Side-chain swaps in a nanobody against a COQ10 START domain protein

The target, a coenzyme Q-binding protein COQ10 START domain-containing protein from Dactylosporangium, is represented by this sequence: MIIVQDAVRVGVPAASAYAHLVRFDEYPRFMSGVLGCTPVDDAAAHLTLDVGGCRVELDAVIADTDPDAYVHWDAATLSESFWLQETAGHTDVTAVLRLDQHSVRLYDDLPEDVLRRRLRMDLKGFRRLCEESGDAR

The binder is a nanobody (VHH) of 118 residues, with this starting sequence: EVKLVESGGGLVQPGGSLRLSCAASGFTFRKYIMGWYRQTPGKQRDLVADISSRGYAFYGDSVKGRFTISRDNTKNTVYLQMNSLKPEDTAVYYCAANSKRNPNTIYWGQGTQVTVSS

Structure prediction before any mutation:
């Protein structure tokens, strides 16, 4: 079991960041290694991801929310939680990524630092998505 | 005031079962991620299981398939059904509530002892 956490500060209000996180059809725009995304509805999708060189197919759902503050999505072998804390028109986004490495057929073990770098890239992509979508200011 | 009260611990033989309960008050229960942690002397507190307000559960590797976490939002209570108990499950079990507003805000219960021995 691998659990990694990181944070990014984005130049938009929490409501703007939240609006992107509750729509799975927007995840390919910021999430690294998305090979395919077939929406089931706004809150669910079939995802195909590249995780550490391995192809992973997931049935992902938005499993829990608190408006403008929290989003959790779950796909059994992989899940992610986002906390949103707004100050002065900017939002601190804290993300926790959980991977059941025993359910994913990776070479022996996925190094934790690979997953940490992936999370960092996703958060930078998320900041770019928020700020370039016209949500800033 | 936030209050988490665990119950249901005790002594059980290997292969037996126990059900832990945690009664919560002092906060809006459905806005919190509820969980069970355990600690043995000289070791760090380990996640056993947690459950979202909508019932999505996550389990530690050593308990997956044997333990079931559940919650009743109408009774402000979280449960841990522990089946096929092993001596390695002996620990103090703690109820925890994690805020959806602040990832660093975690409330803890006082703990209940579970002992698996024959």
């Amino acid at each position: 079991m691998i659990i990694v956490q990181d944070a990014v500060r984005v130049g938009v209000p929490a409501a703007s960041a939240y609006a992107h996180l509750v729509r799975f059809d927007e995840y390919p725009r910021f999430m690294s290694g998305v090979l395919g995304c077939t929406p089931v509805d706004d809150a669910a999708a079939h995802l195909t991801l590249d995780v550490g060189g391995c192809r992973v197919e997931l049935d992902a759902v938005i499993a829990d929310t608190d408006p403008d503050a929290y989003v959790h999505w779950d796909a059994a072998t992989l899940s992610e939680s986002f906390w949103l804390q707004e100050t002065a028109g900017h939002t601190d986004v804290t993300a926790v990524l959980r991977l059941d490495q025993h359910s994913v057929r990776l070479y022996d073990d996925l190094p934790e630092d690979v997953l940490r770098r992936r999370l960092r890239m996703d958060l930078k992509g998320f900041r770019r998505l928020c700020e370039e979508s016209g949500d800033a200011r | 005031e936030v209050k988490l009260v665990e119950s249901g611990g005790g002594l059980v033989q290997p292969g037996g079962s126990l059900r832990l309960s945690c009664a919560a008050s002092g906060f809006t229960f459905r806005k919190y991620i509820m969980g069970w942690y355990r600690q043995t002397p000289g070791k760090q507190r380990d996640l056993v299981a947690d459950i979202s307000s909508r019932g999505y559960a996550f389990y530690g590797d050593s308990v997956k398939g044997r333990f079931t976490i559940s919650r009743d939002n109408t009774k402000n209570t979280v449960y841990l059904q522990m089946n096929s108990l092993k001596p390695e499950d002996t620990a103090v079990y703690y109820c925890a509530a994690n805020s959806k507003r602040n990832p660093n805000t975690i409330y803890w219960g006082q703990g209940t002892q579970v002992t698996v021995s024959s």

The site lies mostly on the target's strands. An acidic stretch holds Asp64 and Asp66, while Tyr70, His72 and Trp83 offer rings to pack against and Arg98 supplies a positive charge. Loop residues such as Met1 and Asp100 also take part. Numbering runs sequentially along each chain and follows no antibody scheme.

In the starting design, the binder's CDR1 loop touches target Tyr70, CDR2 spans target Asp64 and Arg98, and CDR3 meets both the acidic stretch and target Trp83. All structures and binding effects described here are computed predictions, and none is an experimental measurement. Each trial makes one swap in the baseline, meaning the best design so far, and is judged against it.

Trial 1 is N98Q, in CDR3, and predicted affinity turns out far higher. The binder's Asn98 only grazes target Trp83, whereas Gln98 packs against it. Glutamine keeps the amide of asparagine and adds a methylene group, so the likely explanation is reach: the same chemistry now extends far enough to lie against the broad indole ring. N98Q joins the baseline.

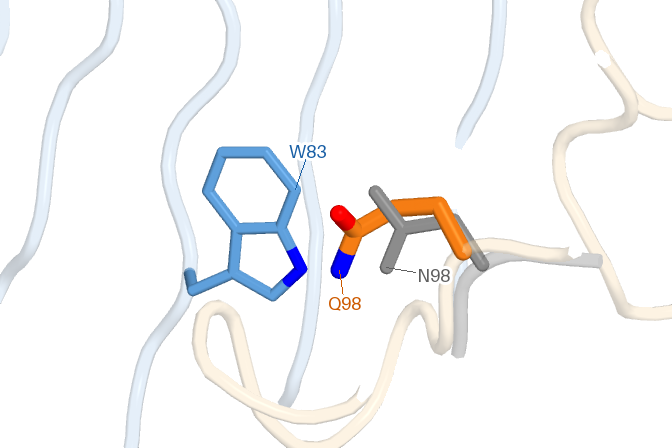
The N98Q swap beside target Trp83, with the old side chain in gray, the new one in orange and the target in blue. In every panel, a dashed line is a polar contact in that particular model; a bond that most other predictions lack is treated as absent in the text.

Trial 2 is R101F, also in CDR3, and its predicted effect is to reduce target engagement sharply. The binder's Arg101 forms a salt bridge with target Asp66 and rests against target Ala69. With phenylalanine, the binder cannot be placed reliably, so there are no new contacts to interpret. A reasonable inference is that a neutral ring cannot replace a positive charge beside this acidic stretch. Arg101 stays.

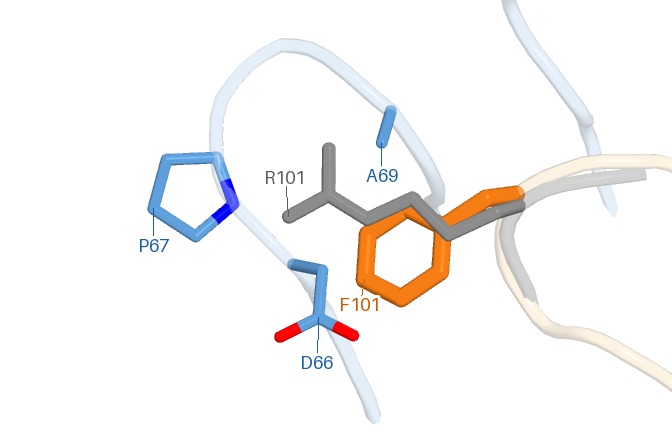
The R101F swap with target Asp66, Pro67 and Ala69.

Trial 3 moves to CDR2. Should the binder carry D50W, its affinity is expected to fall. The binder's Asp50 makes a salt bridge with target Arg98, while Trp50 packs against that arginine and target His72. Tryptophan offers much more surface, but the packing apparently does not repay the loss of the charge pair. The baseline keeps Asp50.

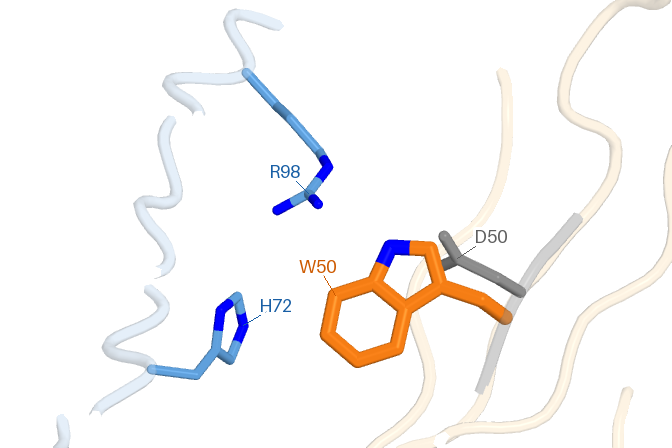
The D50W swap with target His72 and Arg98.

Trial 4 is S53Y, in CDR2, and the computed verdict is much worse binding. The binder's Ser53 hydrogen-bonds to target Asp64 through both its backbone and its side chain. Tyr53 hardly reaches that aspartate, and the neighboring binder Ser52 loses its contact with it too. Both serine and tyrosine have a hydroxyl, but tyrosine holds it far from the backbone on a bulky ring, which probably keeps the loop from sitting close. The swap is dropped.

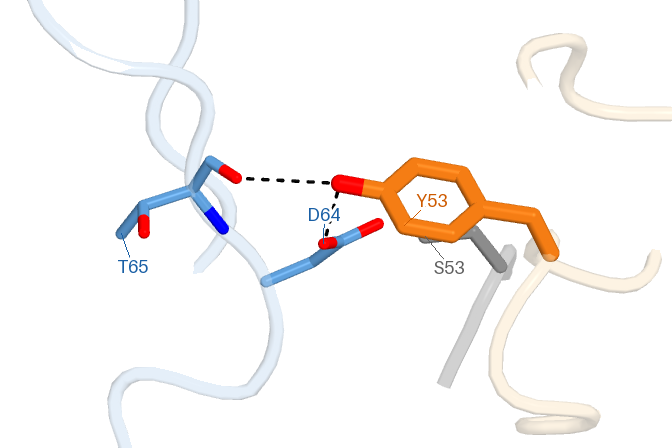
The S53Y swap with target Asp64 and Thr65.

Trial 5 is P103H, in CDR3, and its predicted affinity classes as essentially unaltered. The binder's Pro103 lies against target Trp83 and Thr94. His103 keeps that packing and adds a hydrogen bond to target Gln5, while binder Asn102 gains packing and a hydrogen bond with target Gln85. The added contacts bring no clear benefit, perhaps because polar groups must give up bonds to water before they bond to each other. Pro103 remains in the baseline.

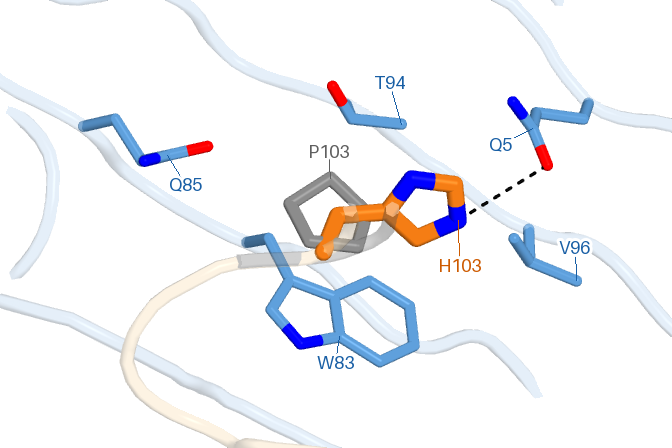
The P103H swap with target Gln5, Trp83, Gln85, Thr94 and Val96.

Trial 6 is Y59I, in CDR2. With the baseline as reference, modelled affinity is maintained. The binder's Tyr59 only brushes target Met1, and Ile59 has no consistent contact with the target. There seems to be little to lose at this position, even when an aromatic ring gives way to a branched aliphatic group. The baseline is unchanged.

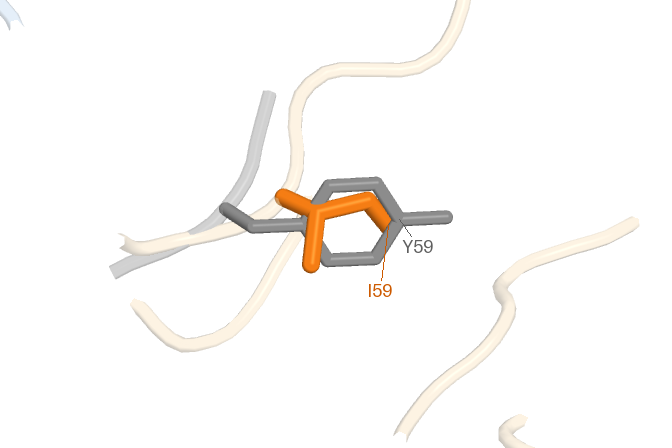
The Y59I swap, with no target residue near enough to be drawn.

Trial 7 is I33L, in CDR1, and computed affinity turns out far lower. The binder's Ile33 packs against target Tyr70. Leu33 meets target His72 instead, and binder Ser52 loses its packing against target Asp64. The two side chains are isomers, but isoleucine branches at the beta carbon and leucine one carbon farther out. The result suggests that this spot depends on shape, and that matching size and hydrophobicity is not enough. Ile33 is kept.

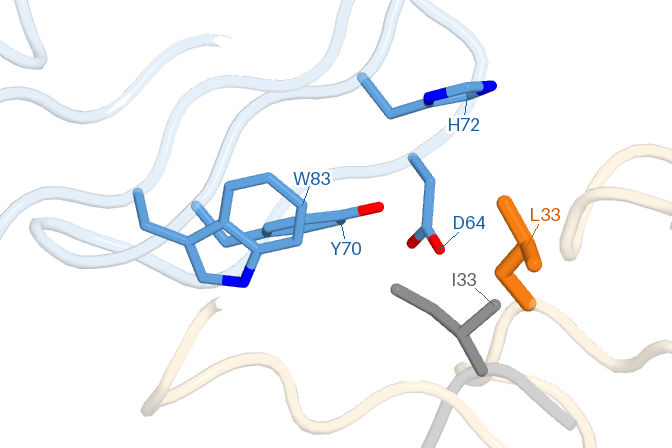
The I33L swap with target Asp64, Tyr70, His72 and Trp83.

Trial 8 is S53K, and modelled engagement of the target is greatly reduced relative to the baseline. The swap removes the binder serine that hydrogen-bonds to target Asp64, and the variant has no dependable predicted placement. Lysine might look like a natural partner for an aspartate. Taken with S53Y, however, the outcome suggests that this position needs a short side chain bonding at close range, and that complementary charge does not make up for excess length. Ser53 stays.

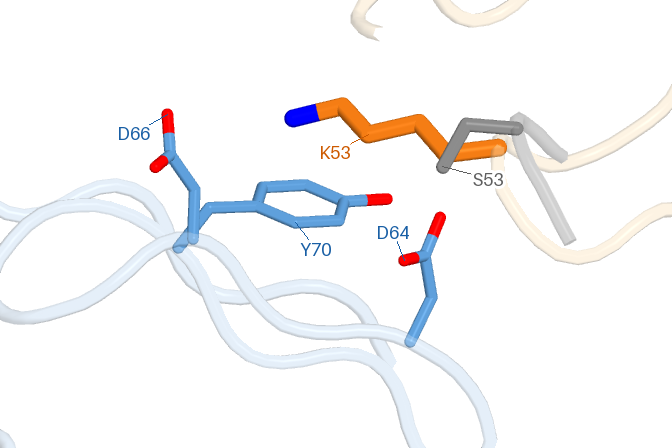
The S53K variant laid onto the earlier design's pose, with target Asp64, Asp66 and Tyr70.

Trial 9 returns to binder position 59. Should the binder carry Y59V, its affinity is predicted to hold steady. Val59, like the tyrosine it replaces, makes only glancing contact with target Met1. Tyrosine, isoleucine and valine all fare about alike, which fits a side chain at the margin of the interface. The baseline retains Tyr59.

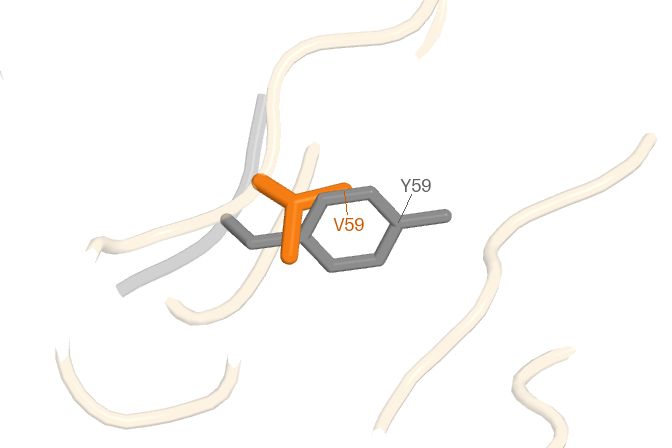
The Y59V swap, with no target residue close enough to appear.

Trial 10 is F58S, in CDR2, and the predicted verdict on binding is an improvement. The binder's Phe58 packs against target Met1 and Arg98, whereas Ser58 forms a hydrogen bond with that arginine. Elsewhere in the loop, binder Arg54 gains a hydrogen bond to target Thr65. A small hydroxyl may suit the charged guanidinium group better than a ring does here, although a slight resettling of the loop could also contribute. F58S is carried forward alongside N98Q.

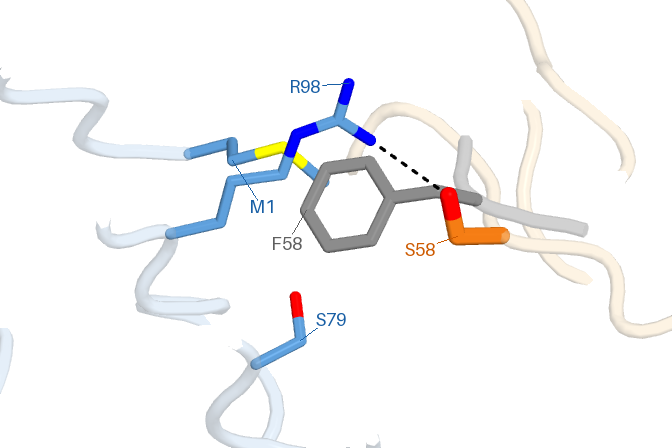
The F58S swap with target Met1, Ser79 and Arg98.

Trial 11 is K100W, in CDR3, and its modelled affinity classes as severely compromised. In the baseline, the binder's Lys100 forms a salt bridge with target Asp64, hydrogen-bonds to the backbone of target Thr65, and lies against target Asp66 and Tyr70. Lysine suits such a place because its flexible hydrocarbon stem can pack while its charged tip bonds. The tryptophan variant yields no trustworthy arrangement of the complex, plausibly because a rigid, neutral ring cannot do both jobs. The swap is set aside.

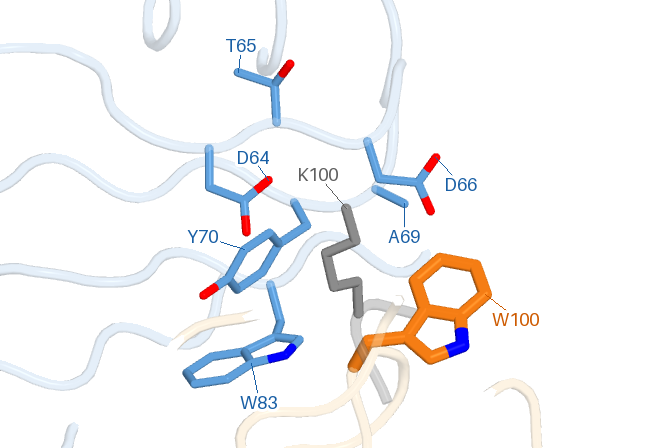
The K100W swap with target Asp64, Thr65, Asp66, Ala69, Tyr70 and Trp83.

Trial 12 is K100Y. Against the baseline, predicted affinity decreases steeply. Again the binder's position on the target is uncertain, so only the old contacts can guide us. Tyrosine is smaller than tryptophan and has a hydroxyl, but it likewise cannot form the salt bridge to target Asp64. Both swaps remove charge and add aromatic bulk at once, so these trials cannot separate the two causes. The binder keeps Lys100.

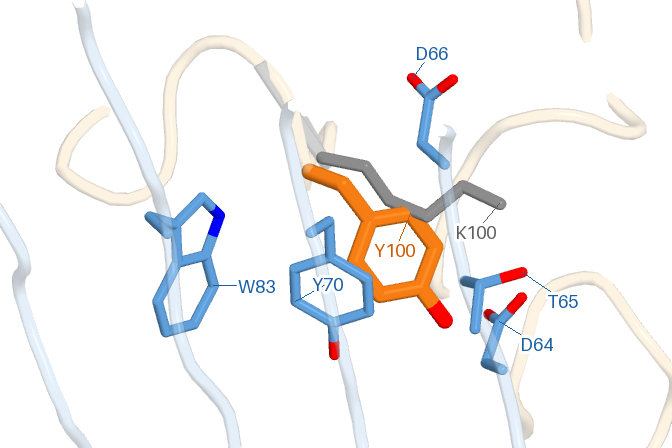
The K100Y variant laid onto the earlier design's pose, with target Asp64, Thr65, Asp66, Tyr70 and Trp83.

Trial 13 is S52V, in CDR2, and predicted affinity turns out higher. The binder's Ser52 packs against target Asp64, and Val52 keeps that contact while also reaching target His72. Binder Ser58 picks up packing with target Met1, but binder Arg54 and Lys100 lose their hydrogen bonds to target Thr65. Valine's compact branch probably fills space beside the histidine ring, and the closer fit appears to outweigh the lost bonds. S52V enters the baseline.

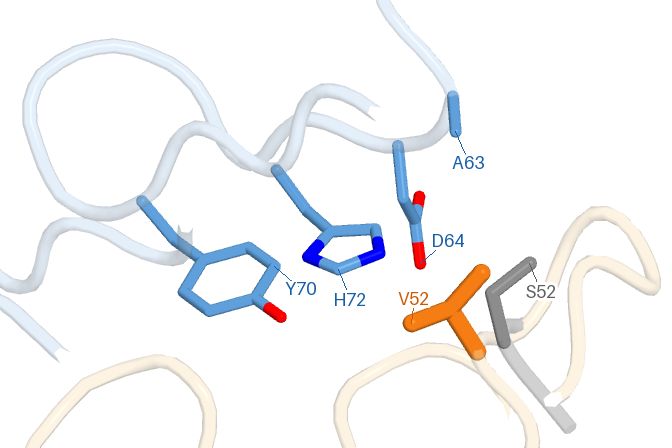
The S52V swap with target Ala63, Asp64, Tyr70 and His72.

Trial 14 is D50R, and its computed effect is reduced engagement of the target. The binder's Arg50 still touches target Arg98, but the salt bridge is replaced by like charges at close range, and binder Ser58 loses its hydrogen bond to the same target residue. With both a neutral and a positive replacement faring worse, the simplest reading is that position 50 benefits from a negative charge, though both replacements are also much larger than aspartate. Asp50 stays.

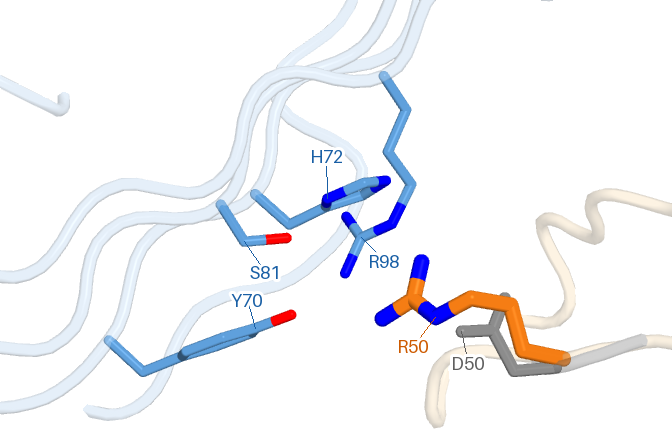
The D50R swap with target Tyr70, His72, Ser81 and Arg98.

Trial 15 is R54S, in CDR2. Should the binder carry this swap, its affinity is expected to stay about level. The binder's Arg54 rests against target Asp64, while Ser54 instead hydrogen-bonds to the backbone of target Ala63. This arginine makes no salt bridge in the baseline, which may be why its charge is dispensable, with one modest contact standing in for another. The swap is not carried forward.

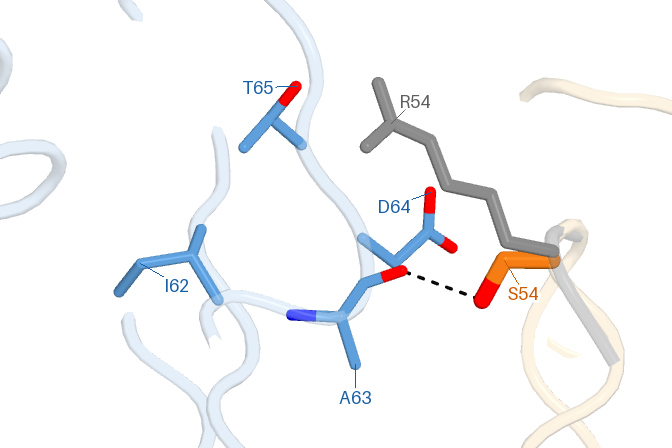
The R54S swap with target Ile62, Ala63, Asp64 and Thr65.

The best design of the series is the one from trial 13, which combines N98Q, F58S and S52V. It ranks far above the start in predicted binding, and its interface is modelled with confidence. Its sequence is: EVKLVESGGGLVQPGGSLRLSCAASGFTFRKYIMGWYRQTPGKQRDLVADIVSRGYASYGDSVKGRFTISRDNTKNTVYLQMNSLKPEDTAVYYCAAQSKRNPNTIYWGQGTQVTVSS

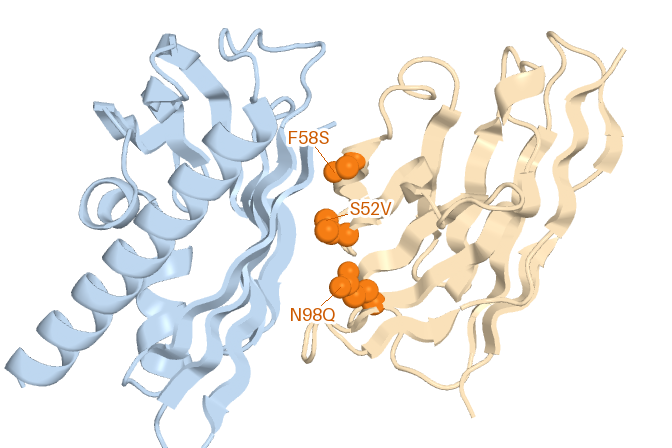
The whole final complex, with the target in pale blue, the binder in pale orange and the side chains that differ from the start as orange spheres.

The predictions favor a binder that answers this target's charges where salt bridges can form. Binder Lys100 and Arg101 pair with target Asp64 and Asp66, and binder Asp50 pairs with target Arg98. In the final model, binder Lys31 also pairs with target Asp66, the binder's framework Lys64 pairs with target Asp100, and binder Tyr56 covers target Val61, Ala63 and Asp74, although no trial tests those positions.

Around the charges, the predictions favor closely fitted side chains. On the binder, that means isoleucine at 33 against target Tyr70, a compact valine at 52 beside target His72, serines at 53 and 58 to hydrogen-bond with target Asp64 and Arg98, and glutamine at 98 to reach target Trp83. Binder positions 54, 59 and 103 tolerate the swaps tried without clear gain. The changes to avoid, according to the predictions, are aromatic rings in place of the positive residues at 100 and 101, a bulky or positive residue at 50, a long or large one at 53, and even the shift in branching from isoleucine to leucine at 33.